How can a small protein grip a surface where greasy side chains are interspersed with charges? Covering aromatic rings releases water, but covering a charge is costly unless a polar partner takes the water's place. That is the problem posed by the target here, a 4'-phosphopantetheinyl transferase domain-containing protein from the Parcubacteria group.

The target sequence, possibly one domain of the full protein: MVGIDIIKIDRFRGFRREEYGFWRNVFTHDEWGGAFASAFPARRLAGVFACKEAVMKAVGSSYLGRFDKISVNSDTSGKPFVRLSDDDVEVSVSISHEKEYAVAFAIKIN

The starting binder, a nanobody (VHH): QVQLVESGGGLVQPGGSLRLSCAASGFTLRDSSNSWVRQAPGEGFEWVSSIYPRGFTTDGDSAKGRFTTSRDDAKNTLYLQMSNLQPEDTGVYYCATFYYDADGDLKESWGQGTQVTVSS

However believable they look, the structures and binding effects described here are all computed, and none has been measured. Numbering runs sequentially along each chain, not by an antibody scheme, and CDR1 to CDR3 are the nanobody's variable loops. Each step alters the incumbent, the best design so far, and is judged against it.

The first step puts leucine in place of Tyr52 and isoleucine in place of Phe56, both in CDR2, and the calculation disfavors the pair. Both aromatic rings give way to smaller aliphatic groups. Neither this variant nor the starting design can be placed reliably on the target, so contacts cannot explain the result. The starting design remains the incumbent.

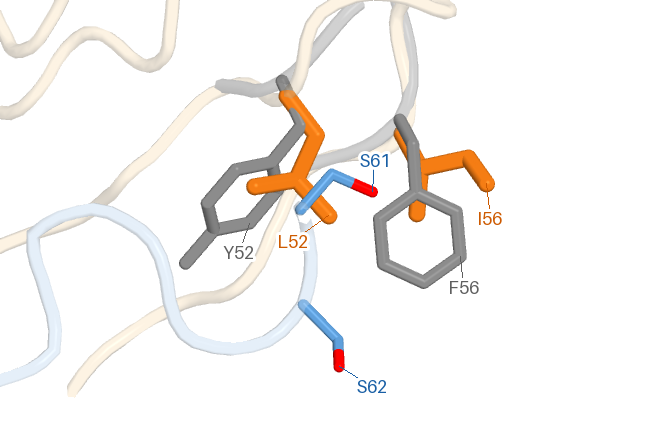
Leucine in place of Tyr52 and isoleucine in place of Phe56 near target Ser61 and Ser62, with the old binder overlaid on the new pose (old side chains gray, new orange, target residues blue). Each close-up shows one of several predicted models, with close polar atoms joined by dashes; the text follows the consensus of the predictions, so the two can differ.

Threonine in place of Tyr99, in CDR3, leaves the modelled interaction about the same. The side chain shrinks while keeping a hydroxyl, but the binder's position stays uncertain, and the substitution is not kept.

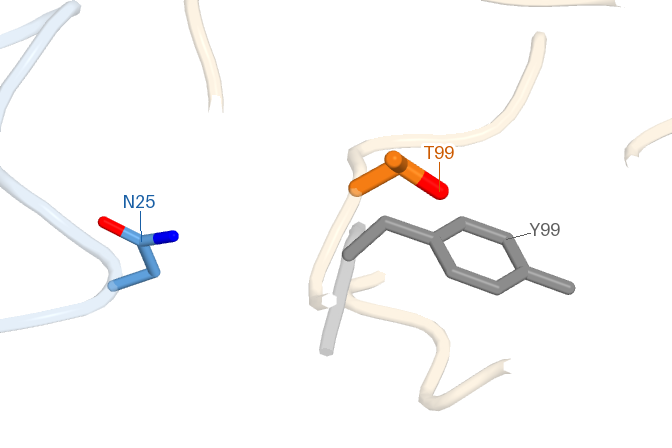
Threonine in place of Tyr99, with target Asn25.

With tryptophan in place of Thr57, in CDR2, the design is about as likely to bind as before, by the model. The large ring offers more surface to bury, yet no dependable complex emerges. Thr57 stays.

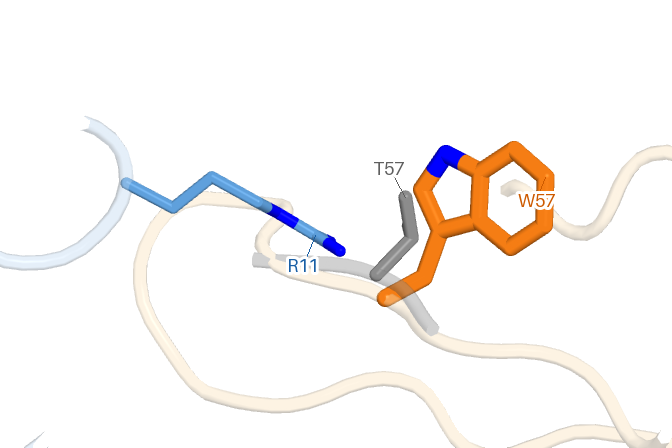
Tryptophan in place of Thr57, with target Arg11.

Glutamate in place of Tyr100, in CDR3, is strongly favored by the calculation. The binder now takes up a well-defined position, with Glu100 lying against target Arg24 and forming a salt bridge to it. With no trustworthy earlier structure to compare, the bridge need not be the cause; a flexible polar side chain may simply suit this spot better than an aromatic ring. This design becomes the incumbent.

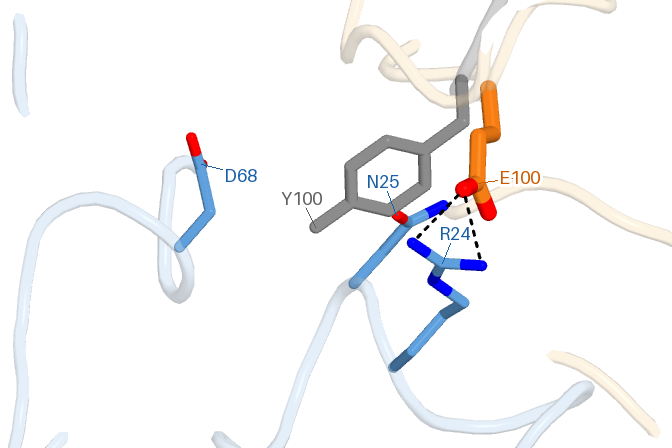
Glutamate in place of Tyr100, with target Arg24, Asn25 and Asp68.

Aspartate in place of Leu106, also in CDR3, makes the modelled interaction much weaker. The leucine rests against target Asn25 and Asp68, whereas the variant has no reliable placement. Losing that contact while bringing a negative charge toward Asp68 may be more than this particular incumbent can absorb. Leucine is retained.

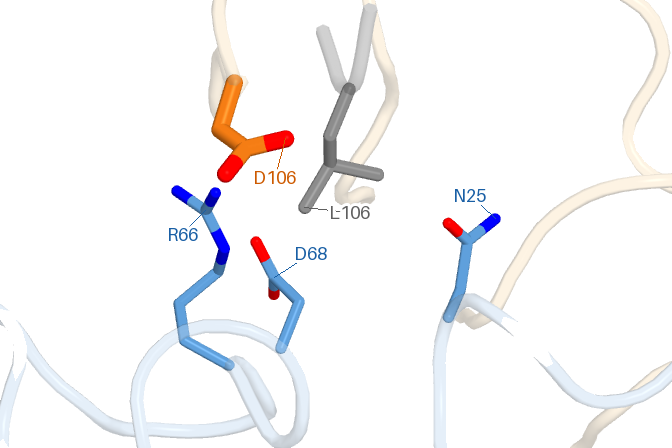
Aspartate in place of Leu106, with target Asn25, Arg66 and Asp68.

In CDR1, aspartate in place of Ser33 leaves the design far less likely to bind, by the model. The serine only grazes target Asn25 and Val26, and with aspartate the complex becomes uncertain. Plausibly a carboxylate here would shed water without finding a positive partner. The substitution is dropped.

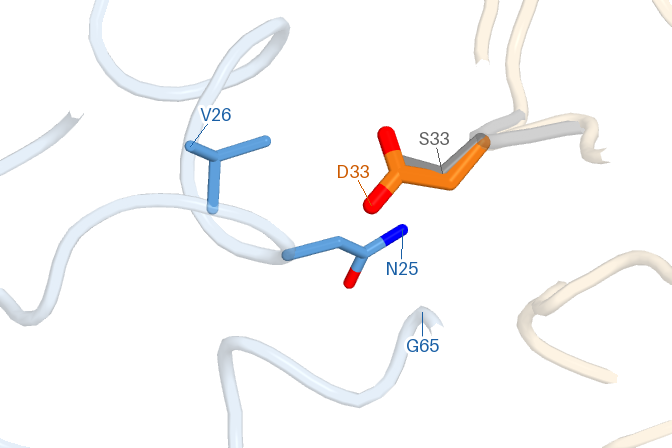
Aspartate in place of Ser33, overlaid on the earlier design's pose, with target Asn25, Val26 and Gly65.

The next step combines tryptophan in place of Glu100 with histidine in place of Leu106, and the modelled interaction gets weaker. Trp100 still lies against target Arg24 and hydrogen-bonds to its backbone and to Asn25, but the salt bridge is gone. His106 keeps leucine's contact with target Asp68 and hydrogen-bonds to Asn25, Arg66 and Asp68. Elsewhere, binder Trp47 loses contact with target Met56. New hydrogen bonds often just replace bonds to water, which may be why they do not rescue the pair. Neither substitution can be blamed alone, and neither is kept.

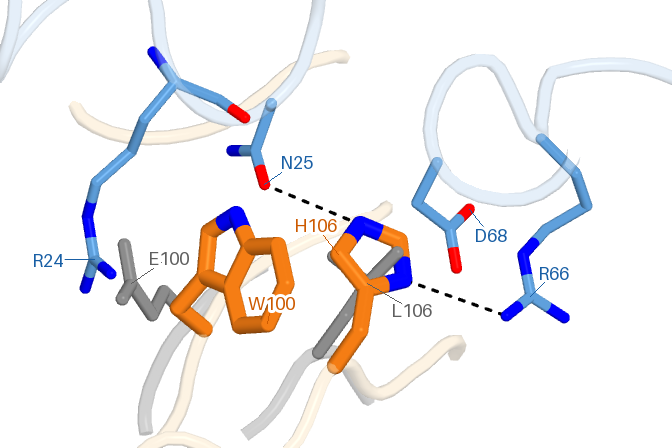
Tryptophan in place of Glu100 and histidine in place of Leu106, with target Arg24, Asn25, Arg66 and Asp68.

Glutamine in place of Glu108, in CDR3, is disfavored by the calculation. A salt bridge to target Arg66 becomes a hydrogen bond and close contact. Meanwhile, binder Phe98 shifts from target Gly65 to Asn25 and Asp68, and binder Leu106 leaves Asp68. Because glutamine is nearly glutamate's shape, the charge is probably what matters. Glu108 stays.

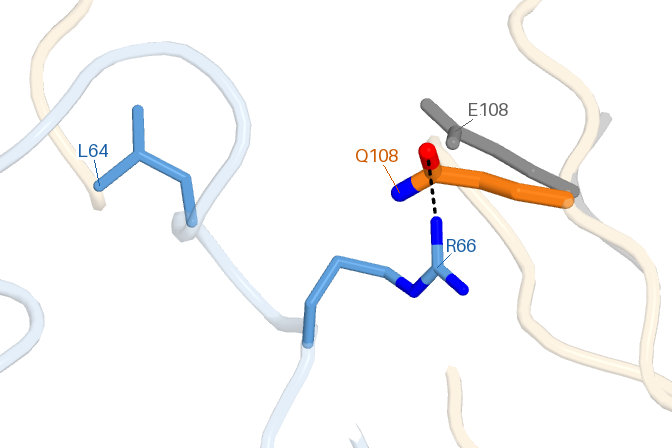
Glutamine in place of Glu108, with target Leu64 and Arg66.

Leucine in place of Tyr52, now on its own, makes the design more likely to bind, by the model. Tyrosine contacts target Trp23, Val26 and Phe49; leucine keeps the latter two and exchanges Trp23 for Phe67, while binder Trp47 gains target Leu64. A compact, wholly nonpolar side chain seems to fit this greasy patch better, and Leu52 joins the incumbent. This does not prove Ile56 responsible for the first step's result, since position 100 has also changed.

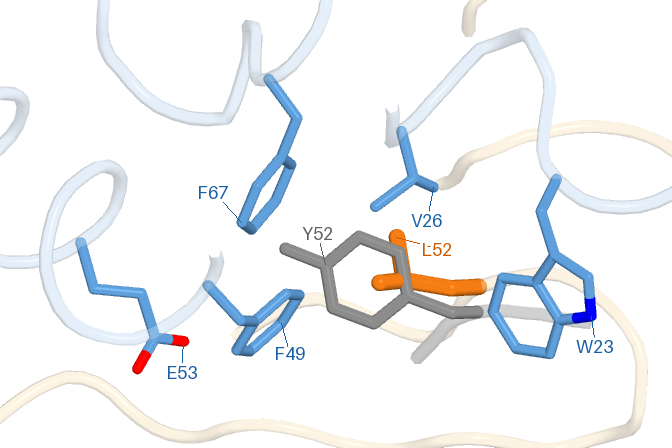
Leucine in place of Tyr52, with target Trp23, Val26, Phe49, Glu53 and Phe67.

Tyrosine in place of Thr58 in CDR2, together with tyrosine in place of Phe98 in CDR3, is heavily disfavored by the calculation. In the incumbent, Thr58 nestles against target Phe49 and Glu53, hydrogen-bonding to the latter, and Phe98 leans on target Arg66. The variant cannot be positioned with confidence and is discarded. A ring may be too large for threonine's niche, though the two effects cannot be separated.

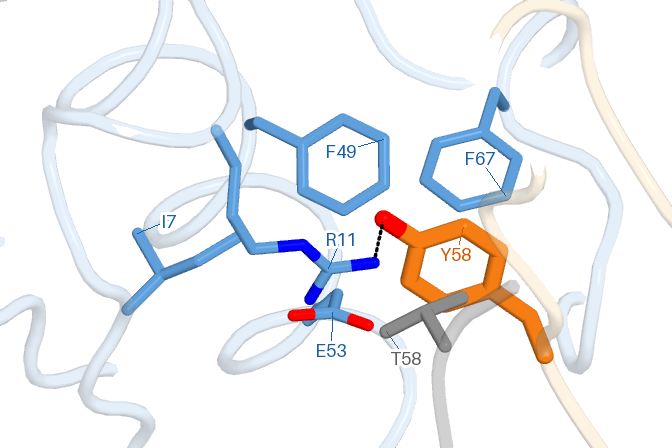
Tyrosine in place of Thr58, with target Ile7, Arg11, Phe49, Glu53 and Phe67.

Aspartate in place of Leu106 comes up again, and this time the modelled interaction hardly changes. In the present incumbent, leucine merely brushes target Asn25. Aspartate forms a salt bridge with target Arg66 but sits near Asp68, so attraction and repulsion may cancel. It is not adopted. Only Leu52 distinguishes this background from the earlier one, showing how much a predicted effect can depend on another loop.

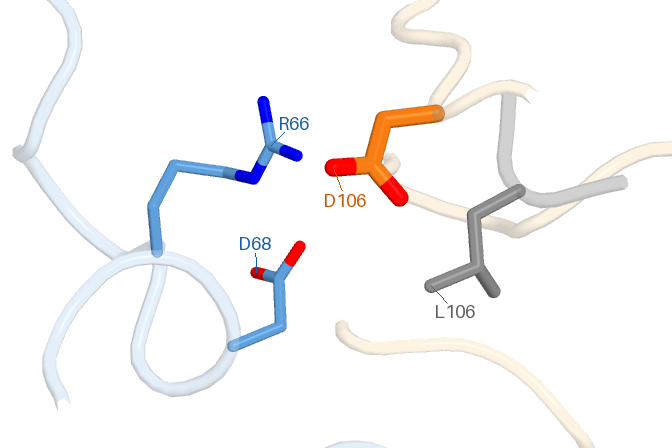
Aspartate in place of Leu106, with target Arg66 and Asp68 and the old binder overlaid on the new pose.

With tyrosine in place of Thr57, the design is less likely to bind, by the model. Either residue makes a backbone hydrogen bond to target Arg11. Elsewhere, binder Ser33 and Gly104 gain hydrogen bonds to target Asn25 and Arg24, respectively, and target Lys57 gains contact with binder Asp61 while parting from the like charge of binder Lys64. These changes look helpful, so the contacts do not explain the outcome. The incumbent stands.

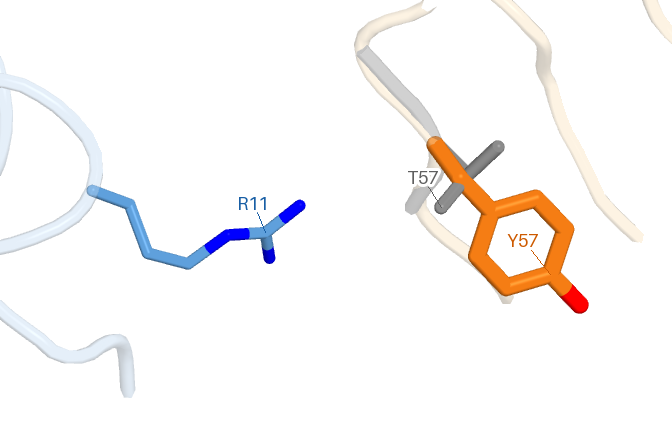
Tyrosine in place of Thr57, with target Arg11.

Lysine in place of Arg54, in CDR2, is neither favored nor disfavored by the calculation. Both form a salt bridge with target Glu19 and lie along Phe22 and Trp23. A long hydrocarbon stem with a positive tip appears to suffice, and arginine is left in place.

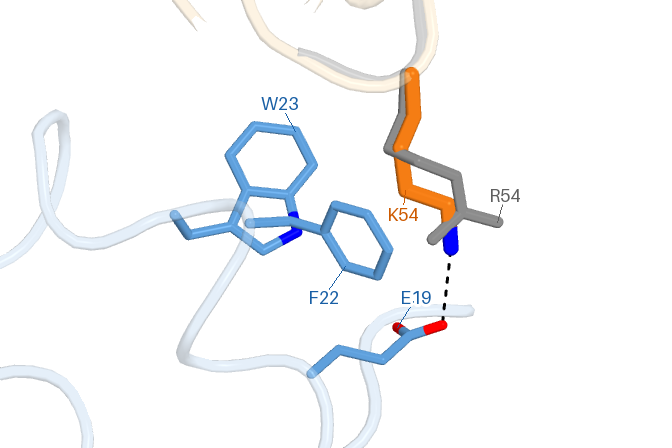
Lysine in place of Arg54, with target Glu19, Phe22 and Trp23.

Glycine in place of Phe98 arrives with arginine in place of Glu100, and the modelled interaction gets stronger. Without its ring, position 98 scarcely reaches target Arg66. Arg100 hydrogen-bonds to target Asn25 but puts a like charge beside Arg24, where the salt bridge was. Binder Glu108 gains a salt bridge to target Lys69. Perhaps glycine lets CDR3 settle differently, though neither substitution can take the credit alone. Both are carried forward, and the bridge to Arg24 is evidently dispensable in this setting.

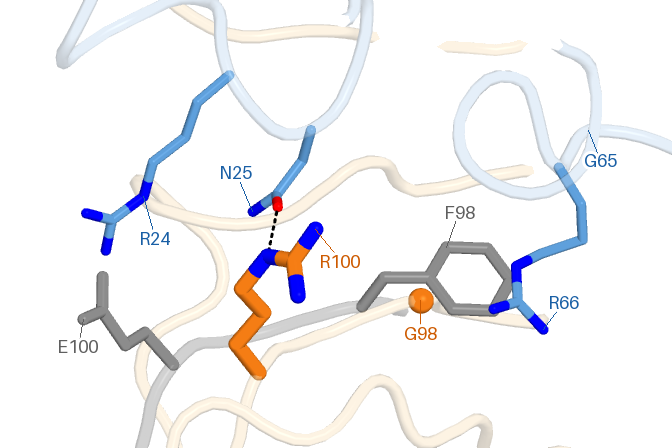
Glycine in place of Phe98 and arginine in place of Glu100, with target Arg24, Asn25, Gly65 and Arg66.

Valine in place of Ser33 is favored by the calculation. Where serine only skims target Asn25, Val26 and Gly65, valine sits firmly against Asn25 and Phe67, and binder Leu52 moves from Phe67 to target Trp23. Taken with the aspartate result, this suggests that the position suits modest nonpolar bulk better than negative charge. Val33 enters the incumbent.

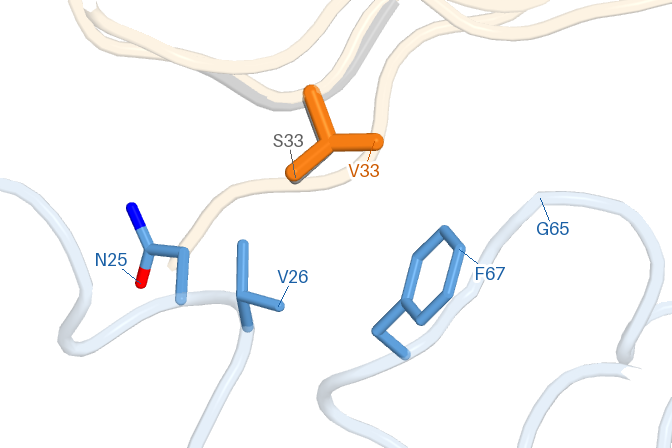
Valine in place of Ser33, with target Asn25, Val26, Gly65 and Phe67.

Lysine in place of Pro53, in CDR2, makes no appreciable difference to the modelled interaction. Lysine contacts target Phe22 and Trp23 as proline does, presumably through its hydrocarbon stem. Binder Val33 loses target Asn25 and binder Arg54 loses Trp23, without evident net cost. Proline stays.

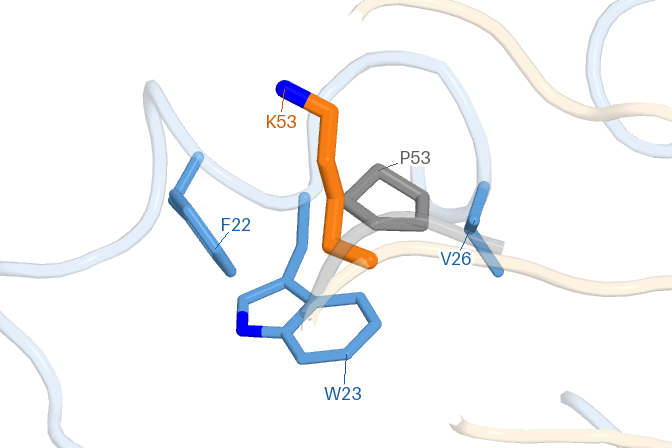
Lysine in place of Pro53, with target Phe22, Trp23 and Val26.

The best design overall therefore carries valine in place of Ser33, leucine in place of Tyr52, glycine in place of Phe98 and arginine in place of Tyr100. By the model, it is far more likely to bind than the starting nanobody, and its interface is predicted with confidence.

Its sequence: QVQLVESGGGLVQPGGSLRLSCAASGFTLRDSVNSWVRQAPGEGFEWVSSILPRGFTTDGDSAKGRFTTSRDDAKNTLYLQMSNLQPEDTGVYYCATGYRDADGDLKESWGQGTQVTVSS

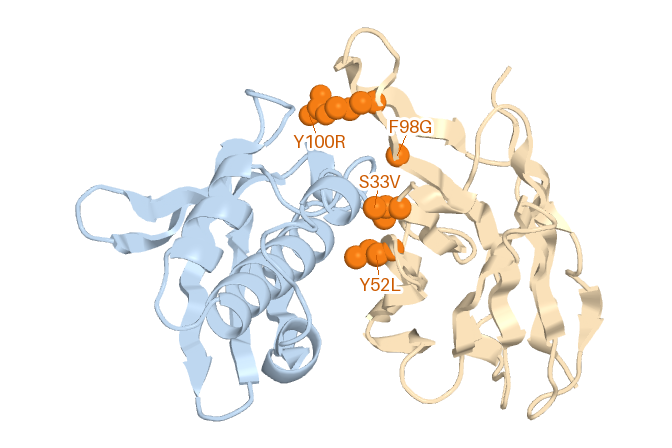
The whole final complex, with the target pale blue, the binder pale orange and side chains that differ from the start as orange spheres.

For this target, the predictions favor a nonpolar core built largely from CDR2. Binder Leu52, Pro53 and Phe56 cover the aromatic patch around target Phe22, Trp23 and Phe49, with leucine preferred to tyrosine at 52. A small nonpolar residue at binder position 33 extends the core to target Phe67, while framework Val37 and Trp47 cover target Leu64. Around it, the modelled binder pairs a long positive side chain at 54 with target Glu19, Thr58 with target Glu53, Asp61 with target Lys57, and a negative charge at 108 with target Arg66 and Lys69. At binder position 100, the favored designs carry a flexible polar residue, best as arginine together with glycine at 98.

The predictions argue against aspartate at binder position 33, tyrosine at 57 and removing the charge at 108, while aspartate at 106 is neutral at best. Isoleucine at 56, tyrosines at 58 and 98, and tryptophan at 100 with histidine at 106 also deserve caution, although each is disfavored only as part of a pair.